# Questions and answers on a bacterial nucleotidyltransferase surface

Q: What does a binder meet on this target?

A: A single tryptophan stands out at the site, on a helix that lies near a cluster of aspartates. The target is the polymerase beta nucleotidyltransferase domain-containing protein from Bacteria, and the binder is a 92-residue minibinder. Every structure and outcome below is computed, not measured.

Target sequence: MDLNLDQEITKAVSNLTRWPGVKRIWLFGSSVNGRGLDWRSDLDFAIEGLAISDYACAWSLLDQALSLPVDLVRLETAHSALKQQILTQGKPIYVADL

Starting binder, the first parent sequence: QSDYEYYYEIFMSLIELAEKKGLPKLAERFEKRLERRLAEIEEDYRKREGDEDAEEEFDENMAQTIQEFIIVLVHMVAEQLEKQRRRRRRRR

The tryptophan is the target's Trp59. Around it lie the target's Asp42, Asp44 and Asp71, the helix residues Ile52, Tyr55 and Ala56, and the polar Ser60, Thr77 and His79. The binder covers them with two helices, helix 2 and helix 3.

## 1. R33E

Q: Is the R33E variant an improvement over the parent sequence for binding the target?

A: No, it is predicted to be a large step backward, so the parent sequence stands. Arg33, on binder helix 2, forms a salt bridge with the target's Asp42, packs against Trp59 and Asp71, and hydrogen-bonds to the backbone of Val70. Glu33 instead sits close to Asp71 with the same negative charge. Repulsion in place of attraction probably explains the loss.

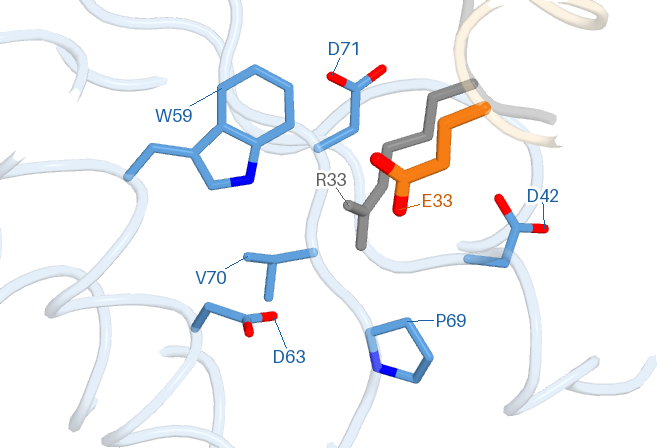
Close-up of R33E, with the old side chain in gray, the new one in orange and the target's residues, including Asp42, Trp59 and Asp71, in blue. Here and below, any dashes link polar atoms that lie close in one sampled model; the description keeps to bonds found in a majority of the models.

## 2. R33F and E79S

Q: How does the double variant R33F, E79S rate for affinity: positive, negative or null?

A: Negative, most likely, and neither mutation is kept. Phe33 still packs against the target's Asp42, Trp59, Val70 and Asp71, but it cannot form Arg33's salt bridge. On helix 3, Glu79 gives up a hydrogen bond to the target's Ser60, and Ser79 makes only marginal contact with the target's Gln64. Lost charge and polar pairing may both matter; the pair cannot say which weighs more.

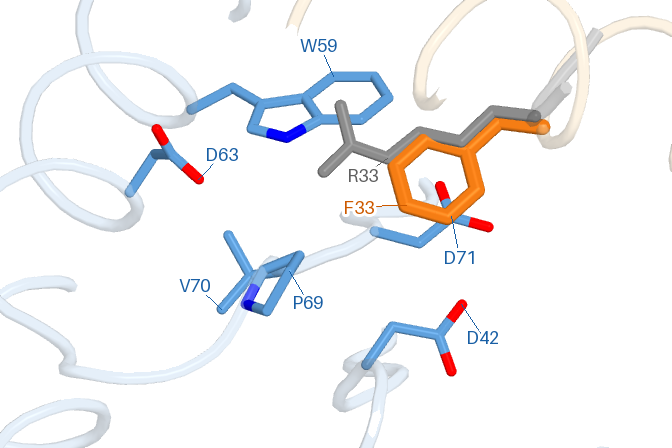
Close-up of R33F beside the target's Asp42, Trp59, Val70 and Asp71.

## 3. R33F and R37N

Q: For binding to the target, is the R33F, R37N variant an upgrade or a downgrade?

A: A downgrade, and a large one by prediction; the parent sequence is unchanged. In the parent, Arg33 pairs with the target's Asp42, while Arg37, also on helix 2, pairs with Asp71 and packs against Leu82. Neither Phe33 nor Asn37 is placed with confidence. Removing two positive charges facing an acidic patch is a likely cause, though the two losses cannot be separated.

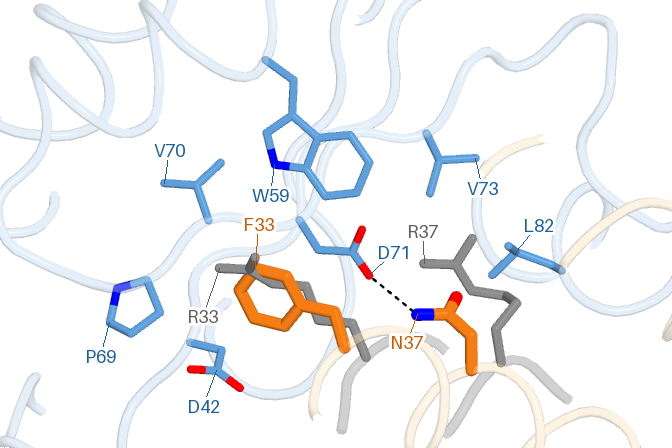
Close-up of R33F and R37N near the target's Asp42, Trp59, Asp71 and Leu82.

## 4. F30D

Q: Is the F30D variant worth synthesizing if the goal is a stronger predicted affinity?

A: No, it is predicted to bind much worse, and Phe30 stays. This helix 2 residue packs against the target's Trp59, one aromatic ring against another. The model gives Asp30 no reliable position. A small, charged side chain is a poor substitute for a ring beside tryptophan, which probably accounts for the drop.

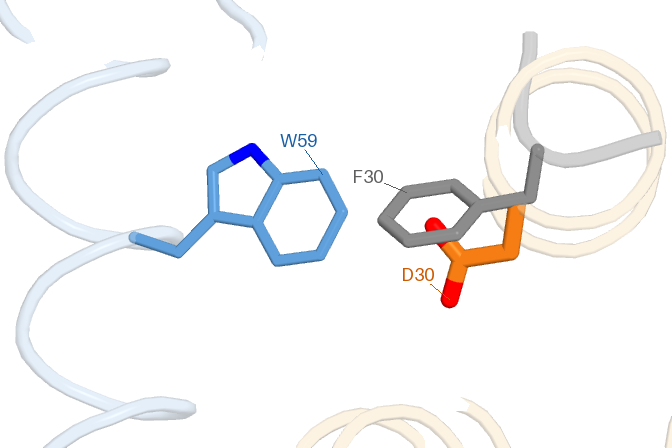
Close-up of F30D beside the target's Trp59.

## 5. H75Y and K83E

Q: Does combining H75Y with K83E improve complementarity at the interface with the target?

A: No, predicted binding is about the same, and the parent sequence carries on without either mutation. On helix 3, His75 packs against the target's Ala56 and Cys57; Tyr75 keeps both and adds Ser60. Lys83 only grazes the target's Gln64, and Glu83 has no lasting contact. Glu68 also loses its packing on Ile52. The gain and the losses may offset each other.

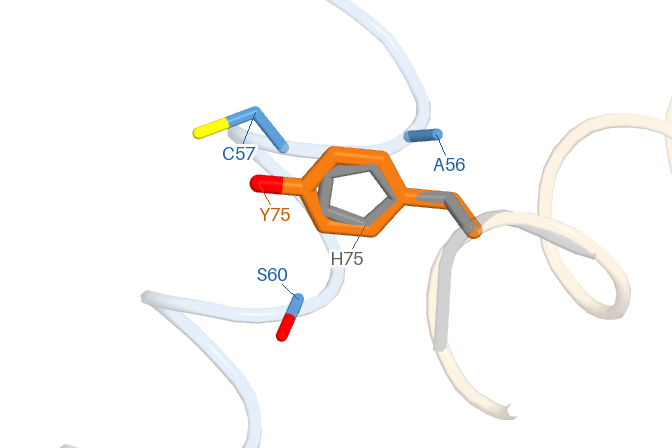
Close-up of H75Y near the target's Ala56, Cys57 and Ser60.

## 6. N61Y

Q: Is the N61Y variant an improvement over the parent sequence for binding the target?

A: No, it is predicted to be on par, so Asn61 stays. Asn61, on helix 3, packs against the target's His79, and the larger Tyr61 reaches Ala78 as well. Nearby, the binder's Asp44 now packs on His79, and the binder's Gln64 hydrogen-bonds to the backbone of Thr77. The contacts do not explain why these additions bring no predicted benefit.

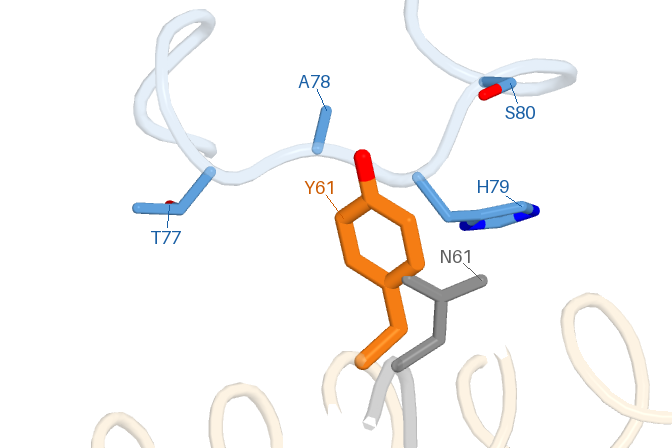
Close-up of N61Y near the target's Thr77, Ala78 and His79.

## 7. E79L

Q: How does E79L rate for affinity: positive, negative or null?

A: Negative, most likely, and by a large margin; Glu79 is retained. Glu79 hydrogen-bonds to the target's Ser60 from helix 3. Leu79 has only slight contact with that serine, and Glu68 loses its packing on Ile52. Leucine's side chain cannot hydrogen-bond, so a polar partner is probably left unsatisfied.

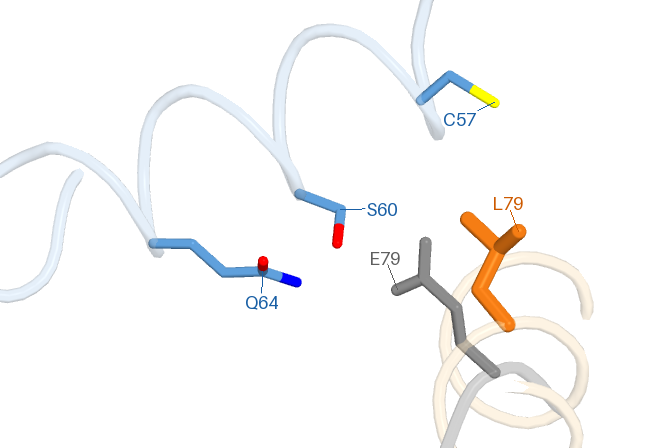
Close-up of E79L near the target's Cys57, Ser60 and Gln64.

## 8. I41Q

Q: For binding to the target, is the I41Q variant an upgrade or a downgrade?

A: A downgrade, predicted to be large, so the parent sequence keeps Ile41. That residue, on helix 2, packs against the target's His79. Gln41 has no dependable modelled placement, and the contact disappears. Swapping a greasy side chain for a polar one likely weakens the packing here.

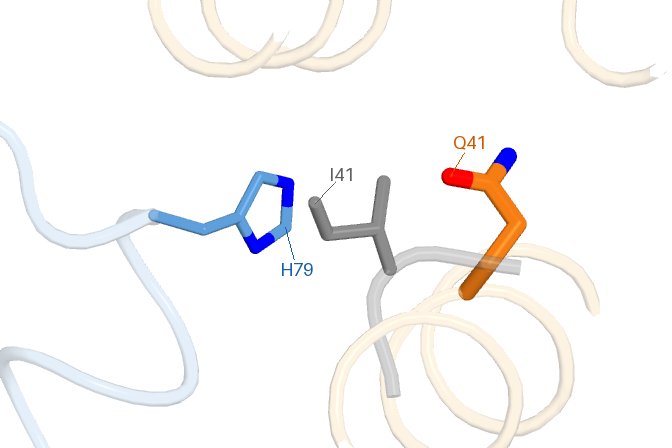
Close-up of I41Q beside the target's His79.

## 9. N61R and E79D

Q: Is the N61R, E79D variant worth synthesizing if the goal is a stronger predicted affinity?

A: No, it is predicted to bind far worse, and both mutations are dropped. Arg61 still packs against the target's His79, as Asn61 does. Asp79, however, replaces Glu79's hydrogen bond to Ser60 with faint contacts to Ser60 and the target's Gln64. Aspartate has the same charge but a shorter side chain, which may be why it falls short, although the pair does not isolate its effect.

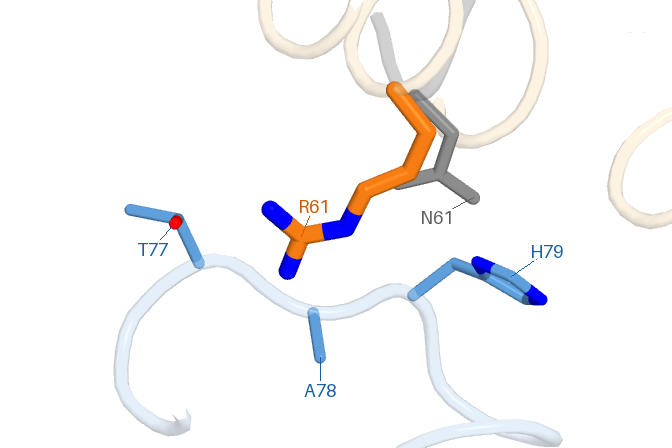
Close-up of N61R near the target's Thr77, Ala78 and His79.

## 10. I71F

Q: Does I71F improve complementarity at the interface with the target?

A: No, binding is predicted to worsen, and Ile71 remains. Ile71 packs against the target's Ile52 from helix 3. Phe71 packs against Ala56 instead, leaving Ile52 without that partner. The bulkier ring probably fits less well in the space that isoleucine fills.

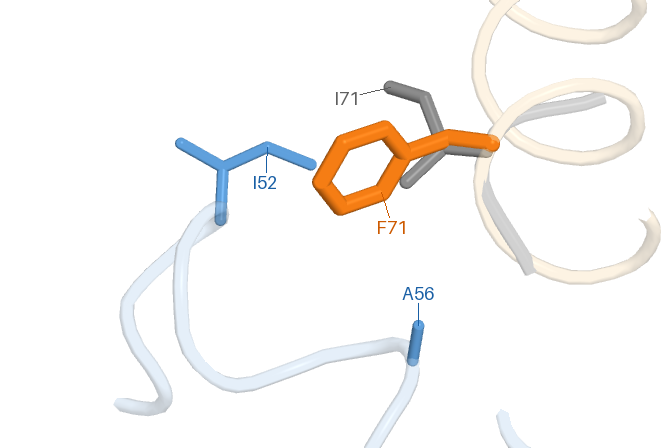
Close-up of I71F near the target's Ile52 and Ala56.

## 11. R29E and I71A

Q: Is the R29E, I71A variant an improvement over the parent sequence for binding the target?

A: No, it is a large step backward by prediction, and the parent sequence is kept. Arg29, on helix 2, forms a salt bridge with the target's Asp63; Glu29 merely brushes Pro69. Ala71 loses Ile71's packing on Ile52. Arg33 also stops packing on Asp71, and Glu68 on Thr77. A reversed charge and a shortened greasy side chain both plausibly hurt, in unknown proportion.

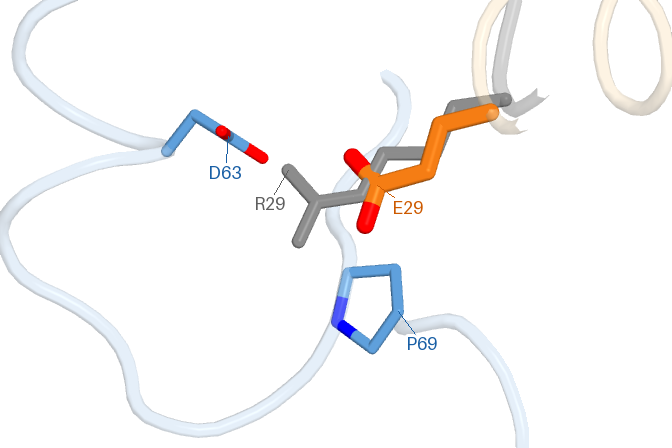
Close-up of R29E near the target's Asp63 and Pro69.

## 12. E68S

Q: How does E68S rate for affinity: positive, negative or null?

A: Negative, most likely, with a large predicted loss; Glu68 stays. From helix 3, Glu68 packs against the target's Ile52, Tyr55 and Thr77, forms a salt bridge with Arg74 and hydrogen-bonds to Thr77. Ser68 cannot be positioned with confidence. Serine is short and uncharged, so it cannot replace the salt bridge, the likeliest reason for the drop.

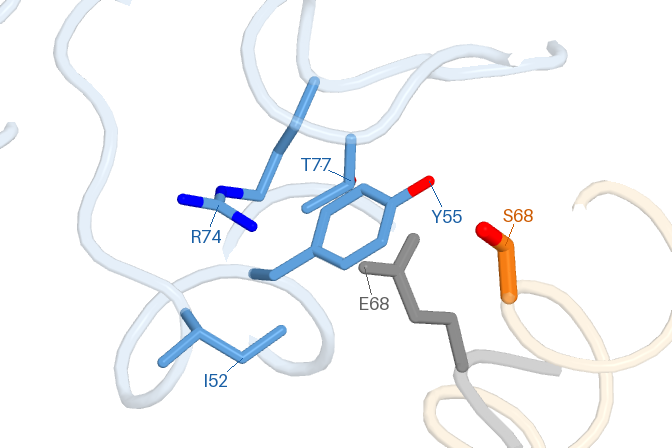
Close-up of E68S near the target's Ile52, Tyr55, Arg74 and Thr77.

## 13. R33E and E40V

Q: For binding to the target, is the R33E, E40V variant an upgrade or a downgrade?

A: A downgrade, again a large one by prediction, and neither mutation is carried forward. Glu33 replaces Arg33's salt bridge with like charge near the target's Asp42, Asp44 and Asp71. On the same helix, Glu40 touches His79 only lightly, while Val40 packs on Ala81 and Leu82. Arg37 also picks up new contacts, including a hydrogen bond to Tyr55. Charge repulsion at position 33 probably outweighs these gains.

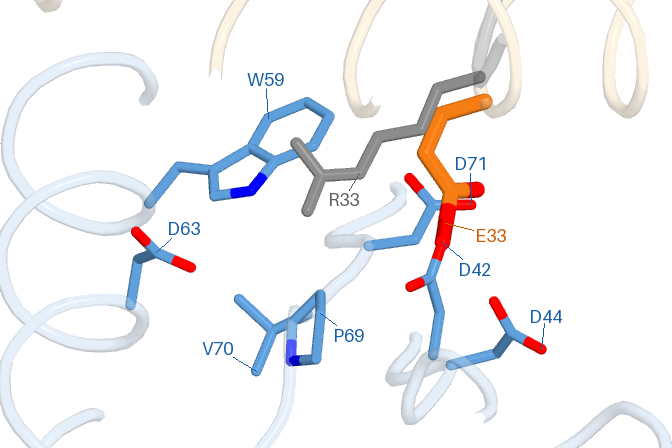
Close-up of R33E near the target's Asp42, Asp44, Trp59 and Asp71.

## 14. R37K

Q: Is the R37K variant worth synthesizing if the goal is a stronger predicted affinity?

A: No, it is predicted to bind much worse, so Arg37 stays. Lys37 keeps the salt bridge with the target's Asp71 but loses Arg37's packing on Leu82, and Glu68 loses its packing on Ile52. Positive charge alone therefore seems insufficient here; arginine's larger head group may matter too.

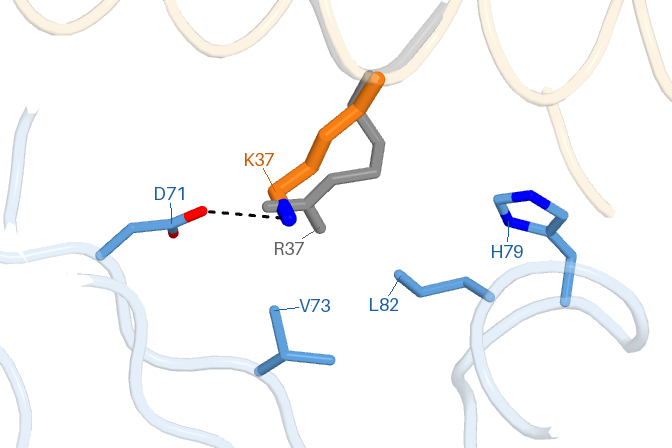
Close-up of R37K near the target's Asp71, Val73, His79 and Leu82.

## 15. R36W

Q: Does R36W improve complementarity at the interface with the target?

A: No, binding is predicted to be about unchanged, and the parent sequence keeps Arg36. This helix 2 residue forms salt bridges with the target's Asp44 and Asp71, whereas Trp36 makes only slight contact with Asp71. Losing two charge pairs would normally look costly, and the contacts do not show why it isn't here.

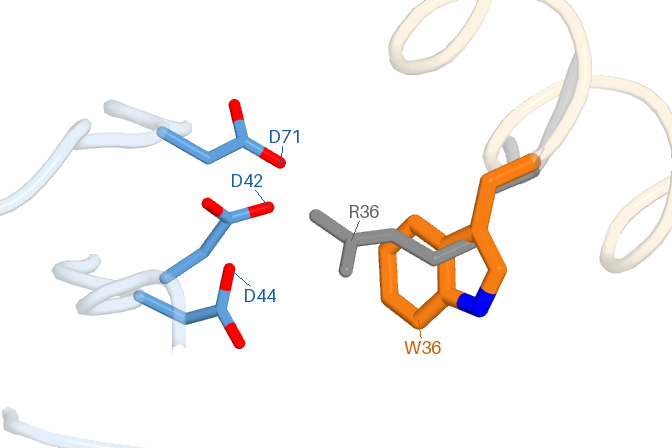
Close-up of R36W near the target's Asp42, Asp44 and Asp71.

## 16. E40S

Q: Is the E40S variant an improvement over the parent sequence for binding the target?

A: Yes, it is predicted to be an improvement, and E40S joins the parent sequence. Glu40, on helix 2, has only marginal contact with the target's His79, while Ser40 forms a hydrogen bond with it. That small, polar side chain probably suits the histidine better.

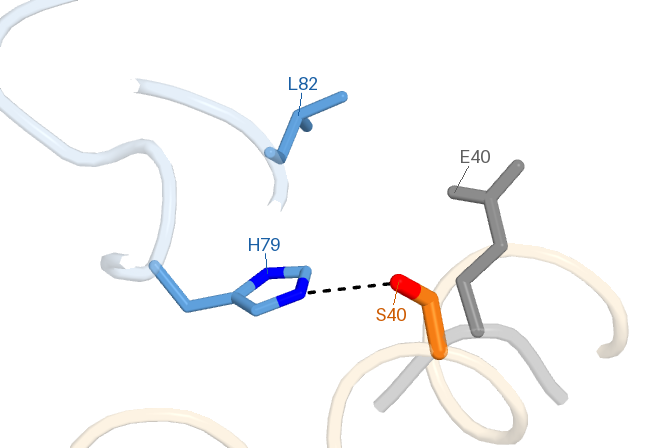
Close-up of E40S near the target's His79 and Leu82.

## 17. R29M and I71R

Q: How does the R29M, I71R variant rate for affinity: positive, negative or null?

A: Negative, most likely, and the parent sequence, now with Ser40, is unchanged. Met29 trades the salt bridge with the target's Asp63 for packing on Pro69. Arg71 still packs on Ile52, as Ile71 does. Arg37 and Glu79 gain contacts, yet the prediction falls. Loss of charge pairing at position 29 may contribute, but the pair leaves this open.

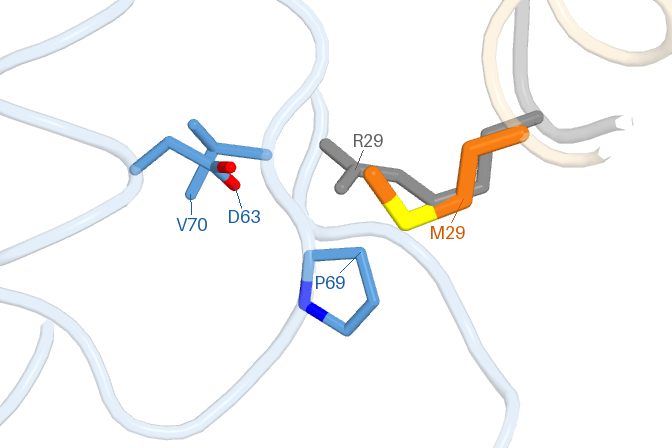
Close-up of R29M near the target's Asp63, Pro69 and Val70.

## 18. Q64T and F69L

Q: For binding to the target, is the Q64T, F69L variant an upgrade or a downgrade?

A: An upgrade by prediction, and both mutations enter the parent sequence. On helix 3, Thr64 packs on the target's Thr77 just as Gln64 does. In this parent Phe69 barely meets Trp59, whereas Leu69 packs against it. Arg37 gains a hydrogen bond to the backbone of Leu72, while Arg29 loses its salt bridge with Asp63. Better packing on the tryptophan may help, but the two mutations are not tested apart.

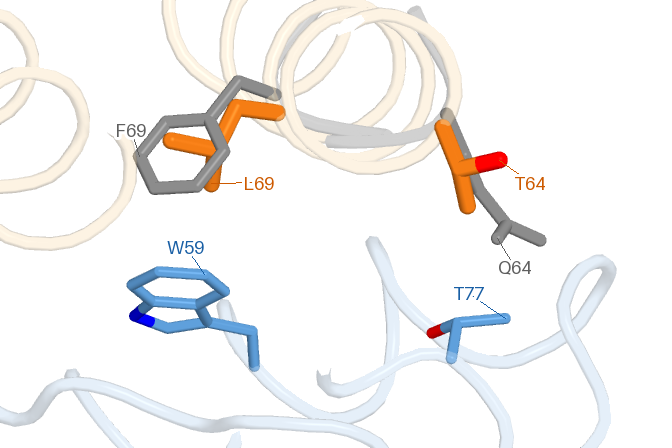
Close-up of Q64T and F69L near the target's Trp59 and Thr77.

## 19. R33G

Q: Is the R33G variant worth synthesizing if the goal is a stronger predicted affinity?

A: No, it is predicted to bind less well than the parent, and Arg33 stays. Gly33 retains only a trace of contact with the target's Asp71. Arg29 regains its salt bridge with Asp63, but Ser40 loses its hydrogen bond to His79, and Thr64 its packing on Thr77. Glycine has no side chain to supply the missing charge, the likeliest reason for the decline.

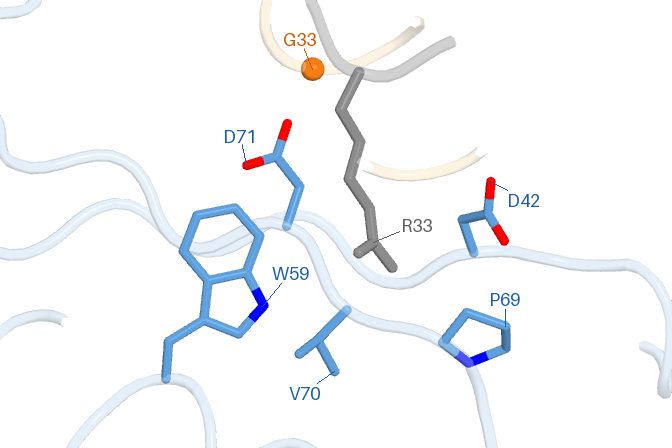
Close-up of R33G near the target's Asp42, Trp59, Val70 and Asp71.

## The final design

Q: Which design is the best overall?

A: It is the parent sequence with E40S, Q64T and F69L, predicted to bind far better than the starting binder.

Final binder: QSDYEYYYEIFMSLIELAEKKGLPKLAERFEKRLERRLASIEEDYRKREGDEDAEEEFDENMATTIQELIIVLVHMVAEQLEKQRRRRRRRR

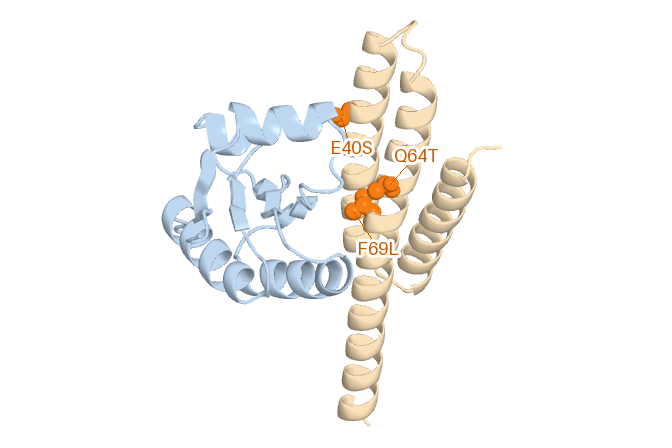
The whole final complex, with the target in pale blue, the binder in pale orange and the side chains that differ from the start as orange spheres.

## What this target wants

Q: What do the predictions favor in a binder for this site?

A: They favor arginine at positions 33 and 37, facing the target's aspartates. Every replacement tried at 33 is predicted to lose, alone or in combination, and lysine falls well short at 37. Position 36 is more forgiving, since tryptophan there changes little.

Beside Trp59, they favor an aromatic residue at 30 over aspartate, and leucine at 69 looks promising, though it is tested only together with Thr64. Isoleucine suits positions 41 and 71: glutamine at 41 and phenylalanine at 71 both lose, while alanine and arginine at 71 appear only in losing pairs.

Polar partners matter too. Glutamate is favored at 68, near Arg74 and Thr77, and at 79, near Ser60, where leucine fails alone and serine and aspartate fail in pairs. Serine at 40 suits His79. Position 61 tolerates tyrosine, and 75 seems to as well, though that change is paired with K83E.

What to avoid, by these predictions, is acidic side chains facing the aspartates, a negative charge beside Trp59 at position 30, and the loss of polar groups that pair with Ser60 or Arg74.